# Editing a nanobody against succinate dehydrogenase assembly factor 2

The target is mitochondrial succinate dehydrogenase assembly factor 2 from *Dictyostelium discoideum*.

Target sequence: MFKSIKQIKSSIGFITTNTTRRNFCSNKIGGFTIKNVEDESKIKINNEISEIEKLRKKLLYQSKERGMLENDLLLGSFATLNIHKLTESQLRDYNLLLQQPDPDIFNWILKKAEVPEEFETEVLKLVQHHCKNDPLGYTRK

Starting nanobody, numbered sequentially: QLQLVESGGGLVQAGGSMRLSCAASRNVRIVLAGWHRQAPGKQRELVAKIFSDLTDYADSVKGRFTISRDNTKNTVYLQMNSLKVEDTAVYYCAAIVGRKLDLYWGQGTQVTVSS

In silico complex, binder last:
């Protein structure tokens, strides 16, 4: 019945009979135990994957919780259908888009105003296509 | 439990006009709304929709029908002018409402256009 990493580990913990493995410390005097290069590379790769998945969850939530109901509908439906398919680069561009004022986003994704060059991204085109095709299937026949 | 209630249907002669109303049973924000119709033996088809200030219409009714809404009354309207016998159908209101963006359908109202 394992859990990751103790995770909690523990107090000690962390880790147990020594360690870590998962401890970023240390009992060496004055100095700290430095993890070997392989362990650091694996930890870094796992952190990057975890950060991307945190970004997906954040962007899905932010897409559904805009405060402007029209954008809740358009962005929320786009993200529900597509957020898991976006590449890391598309997620970062989408993150920047979602930081803009809702009236600007609304006008850009419906093509009611010219899109600033820095937001003319691959993901913006995906959102615009989604909005053009009736995002919730309400009018689809 | 939210309901969309259609009214205004009935019998009208070809060339006439009729206005359908669709009211939400509670005070809710309507985000996307539309009218569909289903003639006997046919599939339900979209007639008109309204989203923010954007409207769209089926080609068969464009220029004759107008969708509108009154947010203070939580009501969506369909003004139907120059009615034709082929407009005879049960008309259904549909709307996406509230912060949960739930989709609701009305029970339908019959429109019959006689020649």
């Amino acid at each position: 019945m394992f859990k990751s990493i103790k995770q909690i580990k523990s107090s000690i913990g962390f880790i147990t009979t020594n360690t870590t493995r998962r401890n970023f410390c240390s009992n060496k005097i004055g100095g700290f135990t430095i993890k070997n290069v392989e362990d650091e590379s694996k930890i870094k790769i796992n952190n990057e994957i975890s950060e991307i998945e945190k970004l997906r969850k954040k962007l899905l939530y932010q897409s559904k919780e805009r405060g402007m109901l029209e954008n809740d509908l358009l962005l929320g439906s786009f993200a529900t259908l597509n957020i898991h398919k976006l590449t890391e680069s598309q997620l970062r561009d989408y993150n920047l888009l979602l930081q803009q004022p809702d009236p600007d986003i609304f006008n850009w994704i419906l093509k009611k105003a010219e899109v600033p060059e820095e937001f003319e991204t691959e993901v913006l085109k995906l959102v615009q296509h989604h909005c053009k095709n009736d995002p919730l299937g309400y009018t689809r026949k | 439990q939210l309901q969309l209630v259609e009214s205004g249907g009935g019998l009208v002669q070809a060339g006439g006009s009729m206005r359908l109303s669709c009211a939400a049973s509670r005070n809710v924000r309507i985000v996307l709304a539309g009218w569909h119709r289903q003639a006997p033996g046919k599939q339900r088809e979209l007639v008109a929709k309204i989203f923010s200030d954007l409207t769209d219409y089926a080609d068969s009714v464009k220029g004759r029908f107008t969708i509108s809404r009154d947010n203070t009354k939580n009501t969506v309207y369909l003004q139907m002018n120059s009615l034709k016998v082929e407009d005879t159908a049960v008309y259904y209101c549909a709307a996406i409402v509230g912060r949960k963006l739930d989709l609701y359908w009305g029970q339908g109202t019959q429109v019959t256009v006689s020649s």

All structures and binding effects here come from computation, not measurement.

## L32W and S52W

Tryptophans replace binder L32 in CDR1, which rests against target Y138, and S52 in CDR2, which grazes target E70 and F106. The pair makes predicted binding far weaker. No reliable pose emerges, perhaps because one or both large rings crowd the interface. The starting design remains the baseline.

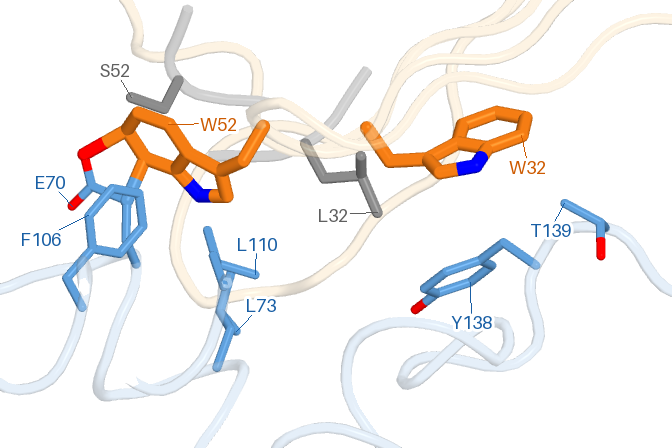
L32W and S52W with target E70, F106 and Y138; old side chains are gray, new ones orange and target residues blue. In every panel, a dashed line is a polar contact in that particular model; the text goes by what most predictions agree on, which may be fewer bonds.

## R29F and A33W

Both edits put rings into CDR1, where R29 touches target L69 and forms a salt bridge with target E70, while A33 skims target Y138. With both introduced, the computed verdict is essentially no change, so neither is kept.

F29 retains the L69 contact without the salt bridge, and W33 finds no lasting partner. The pose shifts, giving up backbone hydrogen bonds to target Y138, but gains such as a salt bridge from binder K49 to target D134 may compensate.

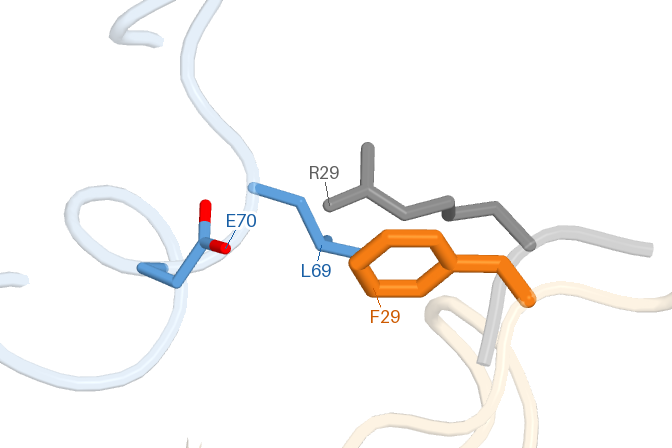
R29F with target L69 and E70.

## L32W and A33M

This variant enlarges binder L32, which lies against target Y138, and its neighbor A33, which only brushes that tyrosine. According to the prediction, the binder becomes far worse at holding the target. It has no convincing placement. W32 is again a suspect, although it is not tested alone.

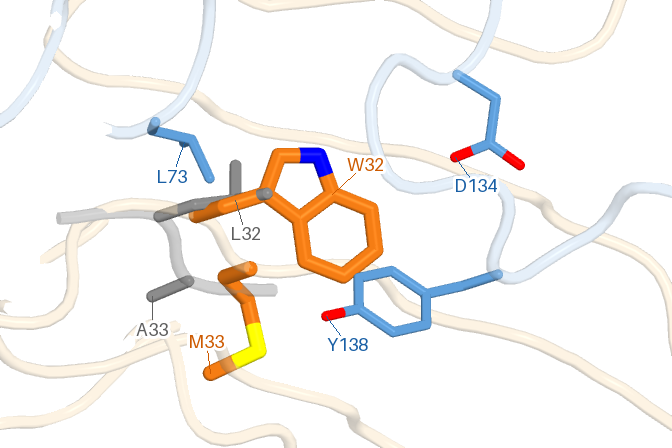
L32W and A33M with target L73, D134 and Y138.

## A94L and G98L

Leucines replace two small CDR3 residues: A94, which meets target Y138 through packing and a backbone hydrogen bond, and G98, which hardly reaches target L69. Given these edits, the binder is expected to bind far worse. Its pose is unresolved. Leucine may not fit at 94, or the loop may need glycine's flexibility at 98.

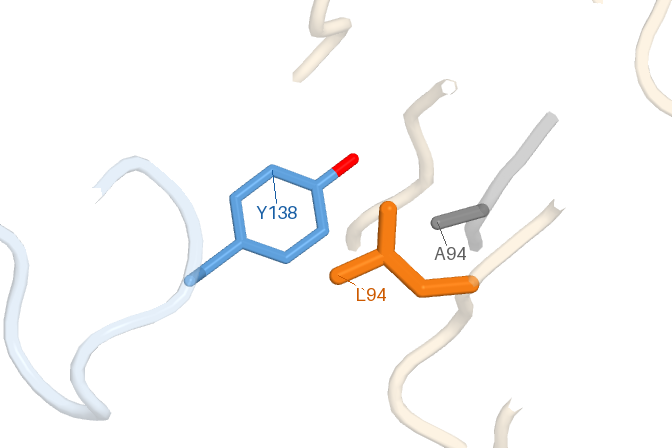
A94L with target Y138.

## D53E

Binder D53 in CDR2 forms a salt bridge with target K112, and glutamate extends the same charge by one carbon. Predicted affinity is compromised. E53 makes no stable contact, and the pose shifts, separating binder L32, G34 and H36 from target Y138. The salt bridge seems to depend on reach as well as charge.

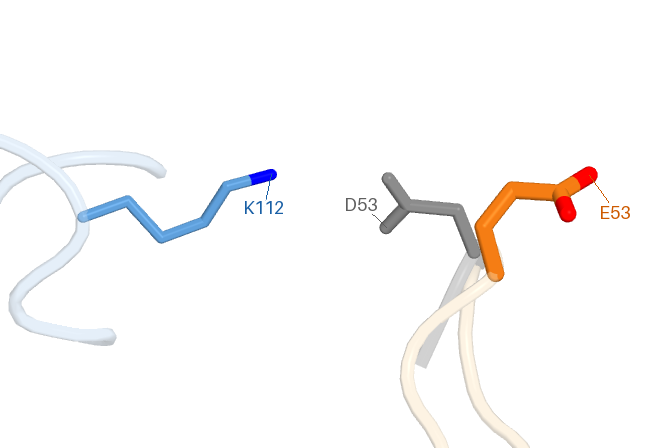
D53E with target K112.

## V31L and L101F

Two hydrophobic binder residues grow: V31 in CDR1, which touches target L69 and L73, and L101 in CDR3, which touches target D72 and L73. The modelled variant engages the target about as tightly as the baseline does, and is set aside.

L31 keeps only L69, while F101 keeps both partners. Binder F51 and S52 gain packing against target L110 and F106, respectively, possibly offsetting losses such as the salt bridge from binder R99 to target E65.

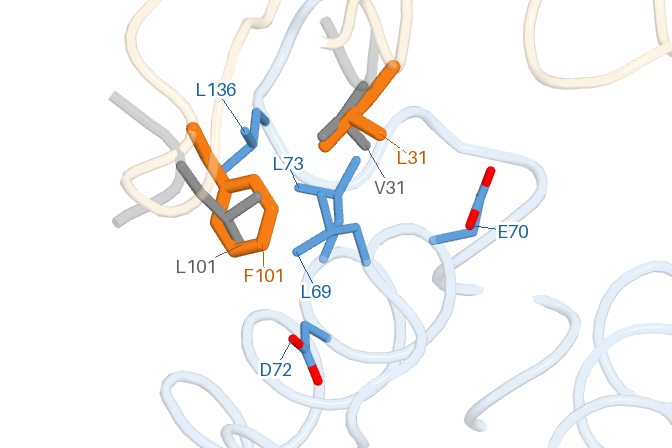
V31L and L101F with target L69, D72 and L73.

## L54V

Binder L54 in CDR2, in only faint contact with target L110 and K112, is shortened to valine. This probably makes binding weaker in the prediction. V54 remains at the fringe of the same residues, and contacts appear elsewhere, including binder V31 against target E70. The contacts do not explain a decline.

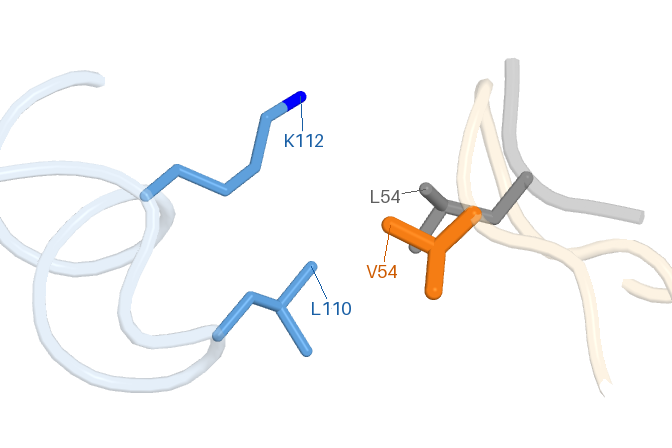
L54V with target L110 and K112.

## V31L and R99H

Leucine again replaces binder V31 beside target L69 and L73, while histidine replaces R99, the CDR3 salt-bridge partner of target E65. The computed verdict is severe impairment. No dependable pose is found. Shorter and mostly neutral, histidine is a poor substitute in a salt bridge, but either edit could be responsible.

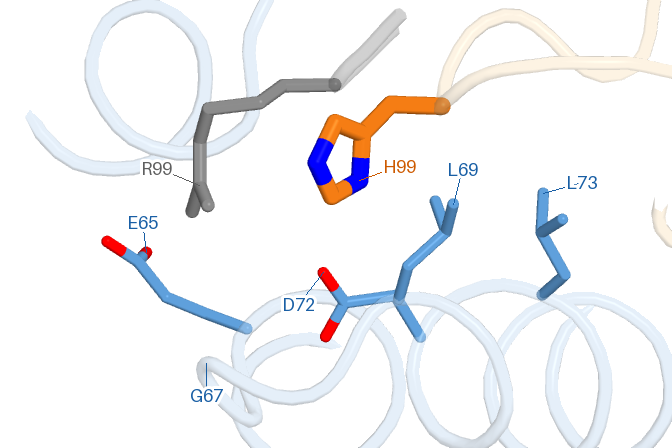
R99H with target E65, L69 and D72.

## S52K

Binder S52, at the edge of target E70 and F106, becomes a long, positive lysine. The prediction leaves the binder much less able to hold the target. No clear pose forms despite the nearby negative charge of E70, suggesting that small size matters more here than charge pairing.

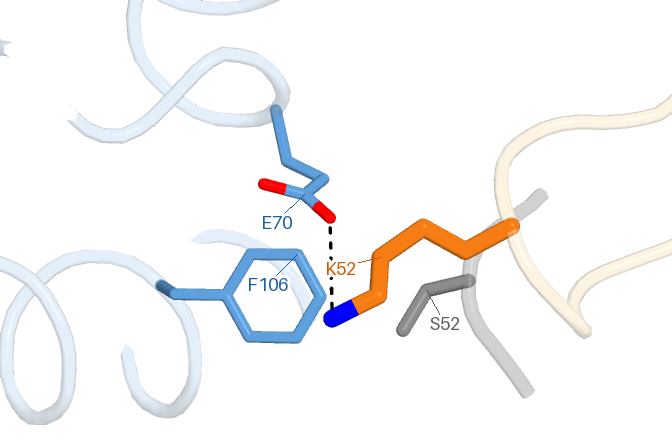
S52K with target E70 and F106.

## V31L

Binder V31, nestled against target L69 and L73, now changes to leucine alone. This variant is expected to bind far worse. It cannot be placed reliably. Leucine may fit poorly against this helix, although its neutral result alongside L101F suggests that another edit can compensate. The baseline is still the starting design.

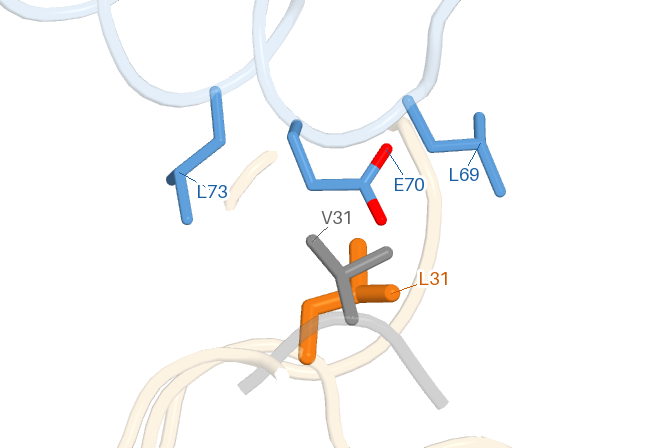
V31L with target L69, E70 and L73.

## F51I

Isoleucine replaces binder F51 in CDR2, whose ring lies against target E70, L74 and F106. Predicted affinity is improved, and F51I enters the baseline.

I51 keeps the same partners, but the pose shifts. Binder V31 reaches target E70, binder L32 meets target L136, and binder K49 hydrogen-bonds to the backbone of target C131. Backbone hydrogen bonds to target Y138 and the salt bridge to target E65 disappear. The smaller, branched side chain may let the nanobody settle into a better overall fit.

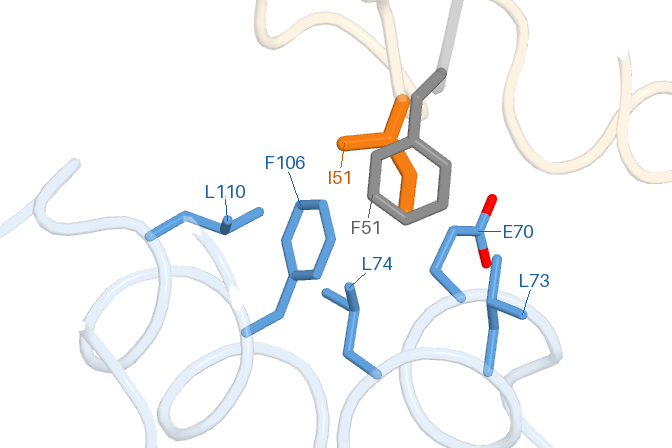
F51I with target E70, L74 and F106.

## L32I

In the new baseline, binder L32 contacts target L73 and L136. Isoleucine keeps its volume but branches closer to the backbone. The modelled variant engages the target less tightly than the baseline does. I32 retains L73 but exchanges L136 for target Y138, suggesting that leucine's shape better suits this hydrophobic patch.

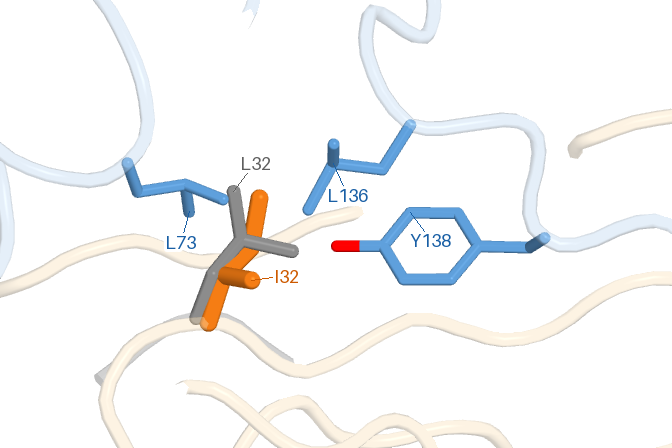
L32I with target L73, L136 and Y138.

## L32A and S52V

Alanine replaces binder L32 against target L73 and L136, and valine replaces binder S52, which now rests on target F106. Together they make predicted binding far weaker.

A32 scarcely reaches its partners. V52 touches target E70 and F106, but binder I51 and L54 both lose F106. A gap at 32, crowding at 52, or both could account for the result.

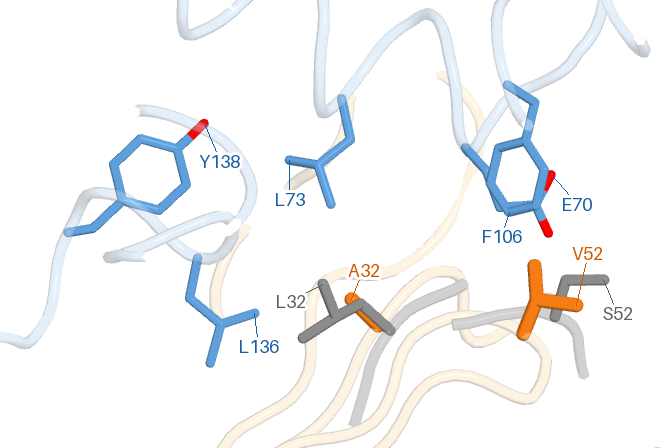
L32A and S52V with target E70, L73, F106 and L136.

## R29Y and L54V

Tyrosine replaces binder R29, which touches target L69 and pairs with the charge of target E70. Valine replaces binder L54, now against target F106, L110 and K112. The computed verdict is improvement, and both edits join F51I in the baseline.

Y29 lies against L69 and E70 and hydrogen-bonds to E70, V54 keeps leucine's partners, and binder R99 gains contact with target L69. Tyrosine may help by combining a broad ring with a hydroxyl group. Still, L54V was tried alone only before the pose changed, so neither edit can take sole credit.

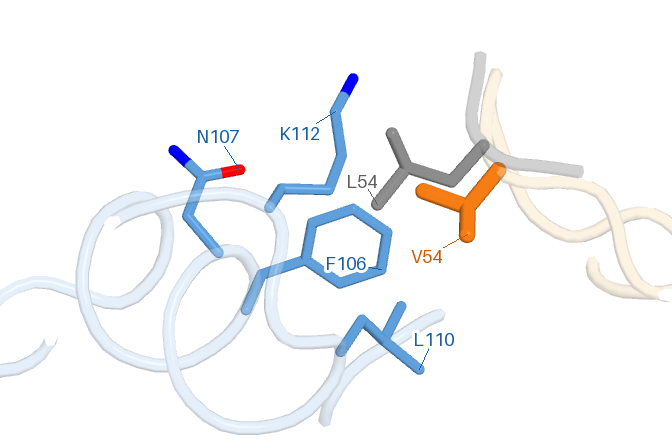
L54V with target F106, L110 and K112.

## V31L and I51L

Leucines replace binder V31, which contacts target L69, E70 and L73, and binder I51, which contacts target E70, L74 and F106. According to the prediction, the binder's hold becomes far worse.

L31 keeps its partners, but L51 loses F106. Binder Y29 also parts from target E70, and binder K49 loses its hydrogen bond to target C131. Branching near the backbone may position these loops better, though the two edits' effects cannot be separated here.

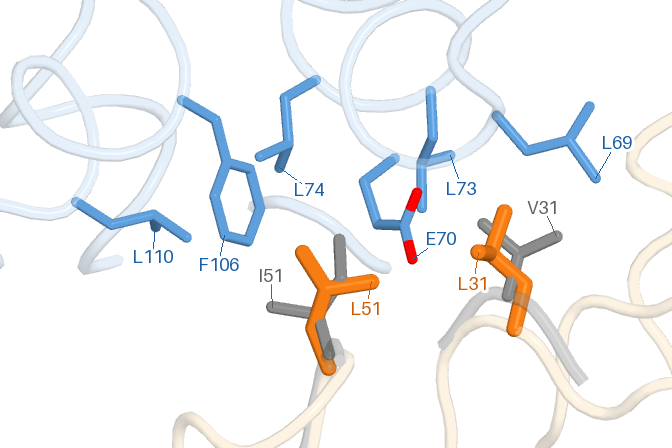
V31L and I51L with target L69, E70, L74 and F106.

## K49Y and R99F

Aromatic rings replace two positive binder residues: K49 in CDR2, hydrogen-bonded to the backbone of target C131 and K132, and R99 in CDR3, leaning on target L69. The variant is expected to bind slightly better, and both edits are kept.

Y49 preserves the bond to C131 and adds packing against target P135, while F99 stays on L69. Target K132 gains a backbone hydrogen bond with binder Y57 and a salt bridge with binder D59. Binder Y29 loses target E70 and binder V31 loses target L73, which may limit the gain.

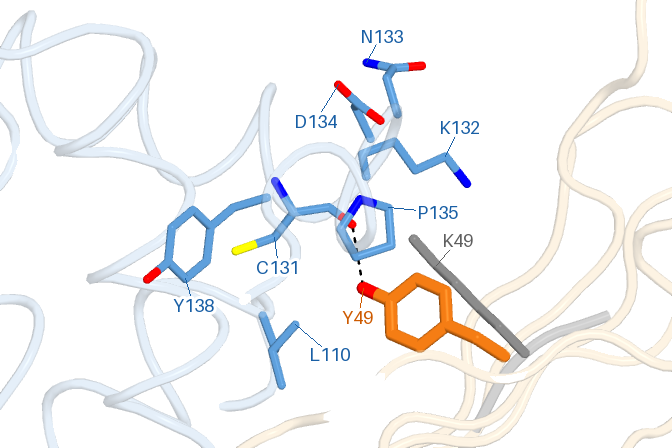
K49Y with target C131, K132 and P135.

## The design with R29Y, K49Y, F51I, L54V and R99F

The best design overall carries these five edits. It is predicted to bind far better than the start, and its interface is modelled with confidence.

Final sequence: QLQLVESGGGLVQAGGSMRLSCAASRNVYIVLAGWHRQAPGKQRELVAYIISDVTDYADSVKGRFTISRDNTKNTVYLQMNSLKVEDTAVYYCAAIVGFKLDLYWGQGTQVTVSS

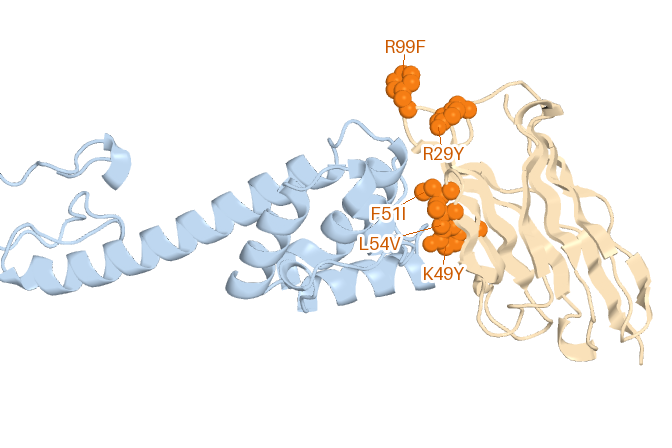
The final complex, with the target pale blue, the binder pale orange and the side chains that differ from the start as orange spheres.

## What this target wants from a binder

The predictions favor closely fitted aliphatic side chains at the center of the interface. The clearest case is isoleucine at binder position 51, against target E70, L74 and F106. Leucine is preferred at binder 32, where it shares target L73 and L136 with binder I96, while compact valine suits 31 and serine suits 52. Binder V54 covers target F106, L110 and K112, though it is favored only together with R29Y after F51I.

Around this center, the predictions favor a design with rings: binder Y29 and F99 on target L69, and binder Y49 at target C131 and P135, each introduced as half of a pair. Acidic binder D56 and D59 complement target K132.

The predictions discourage variants with bulk at binder 32 or 52, leucines at both 94 and 98, and V31L without L101F. Even D53E and L32I lower predicted affinity, so preserving charge or hydrophobicity is not enough: length, branching and the current pose also appear to matter.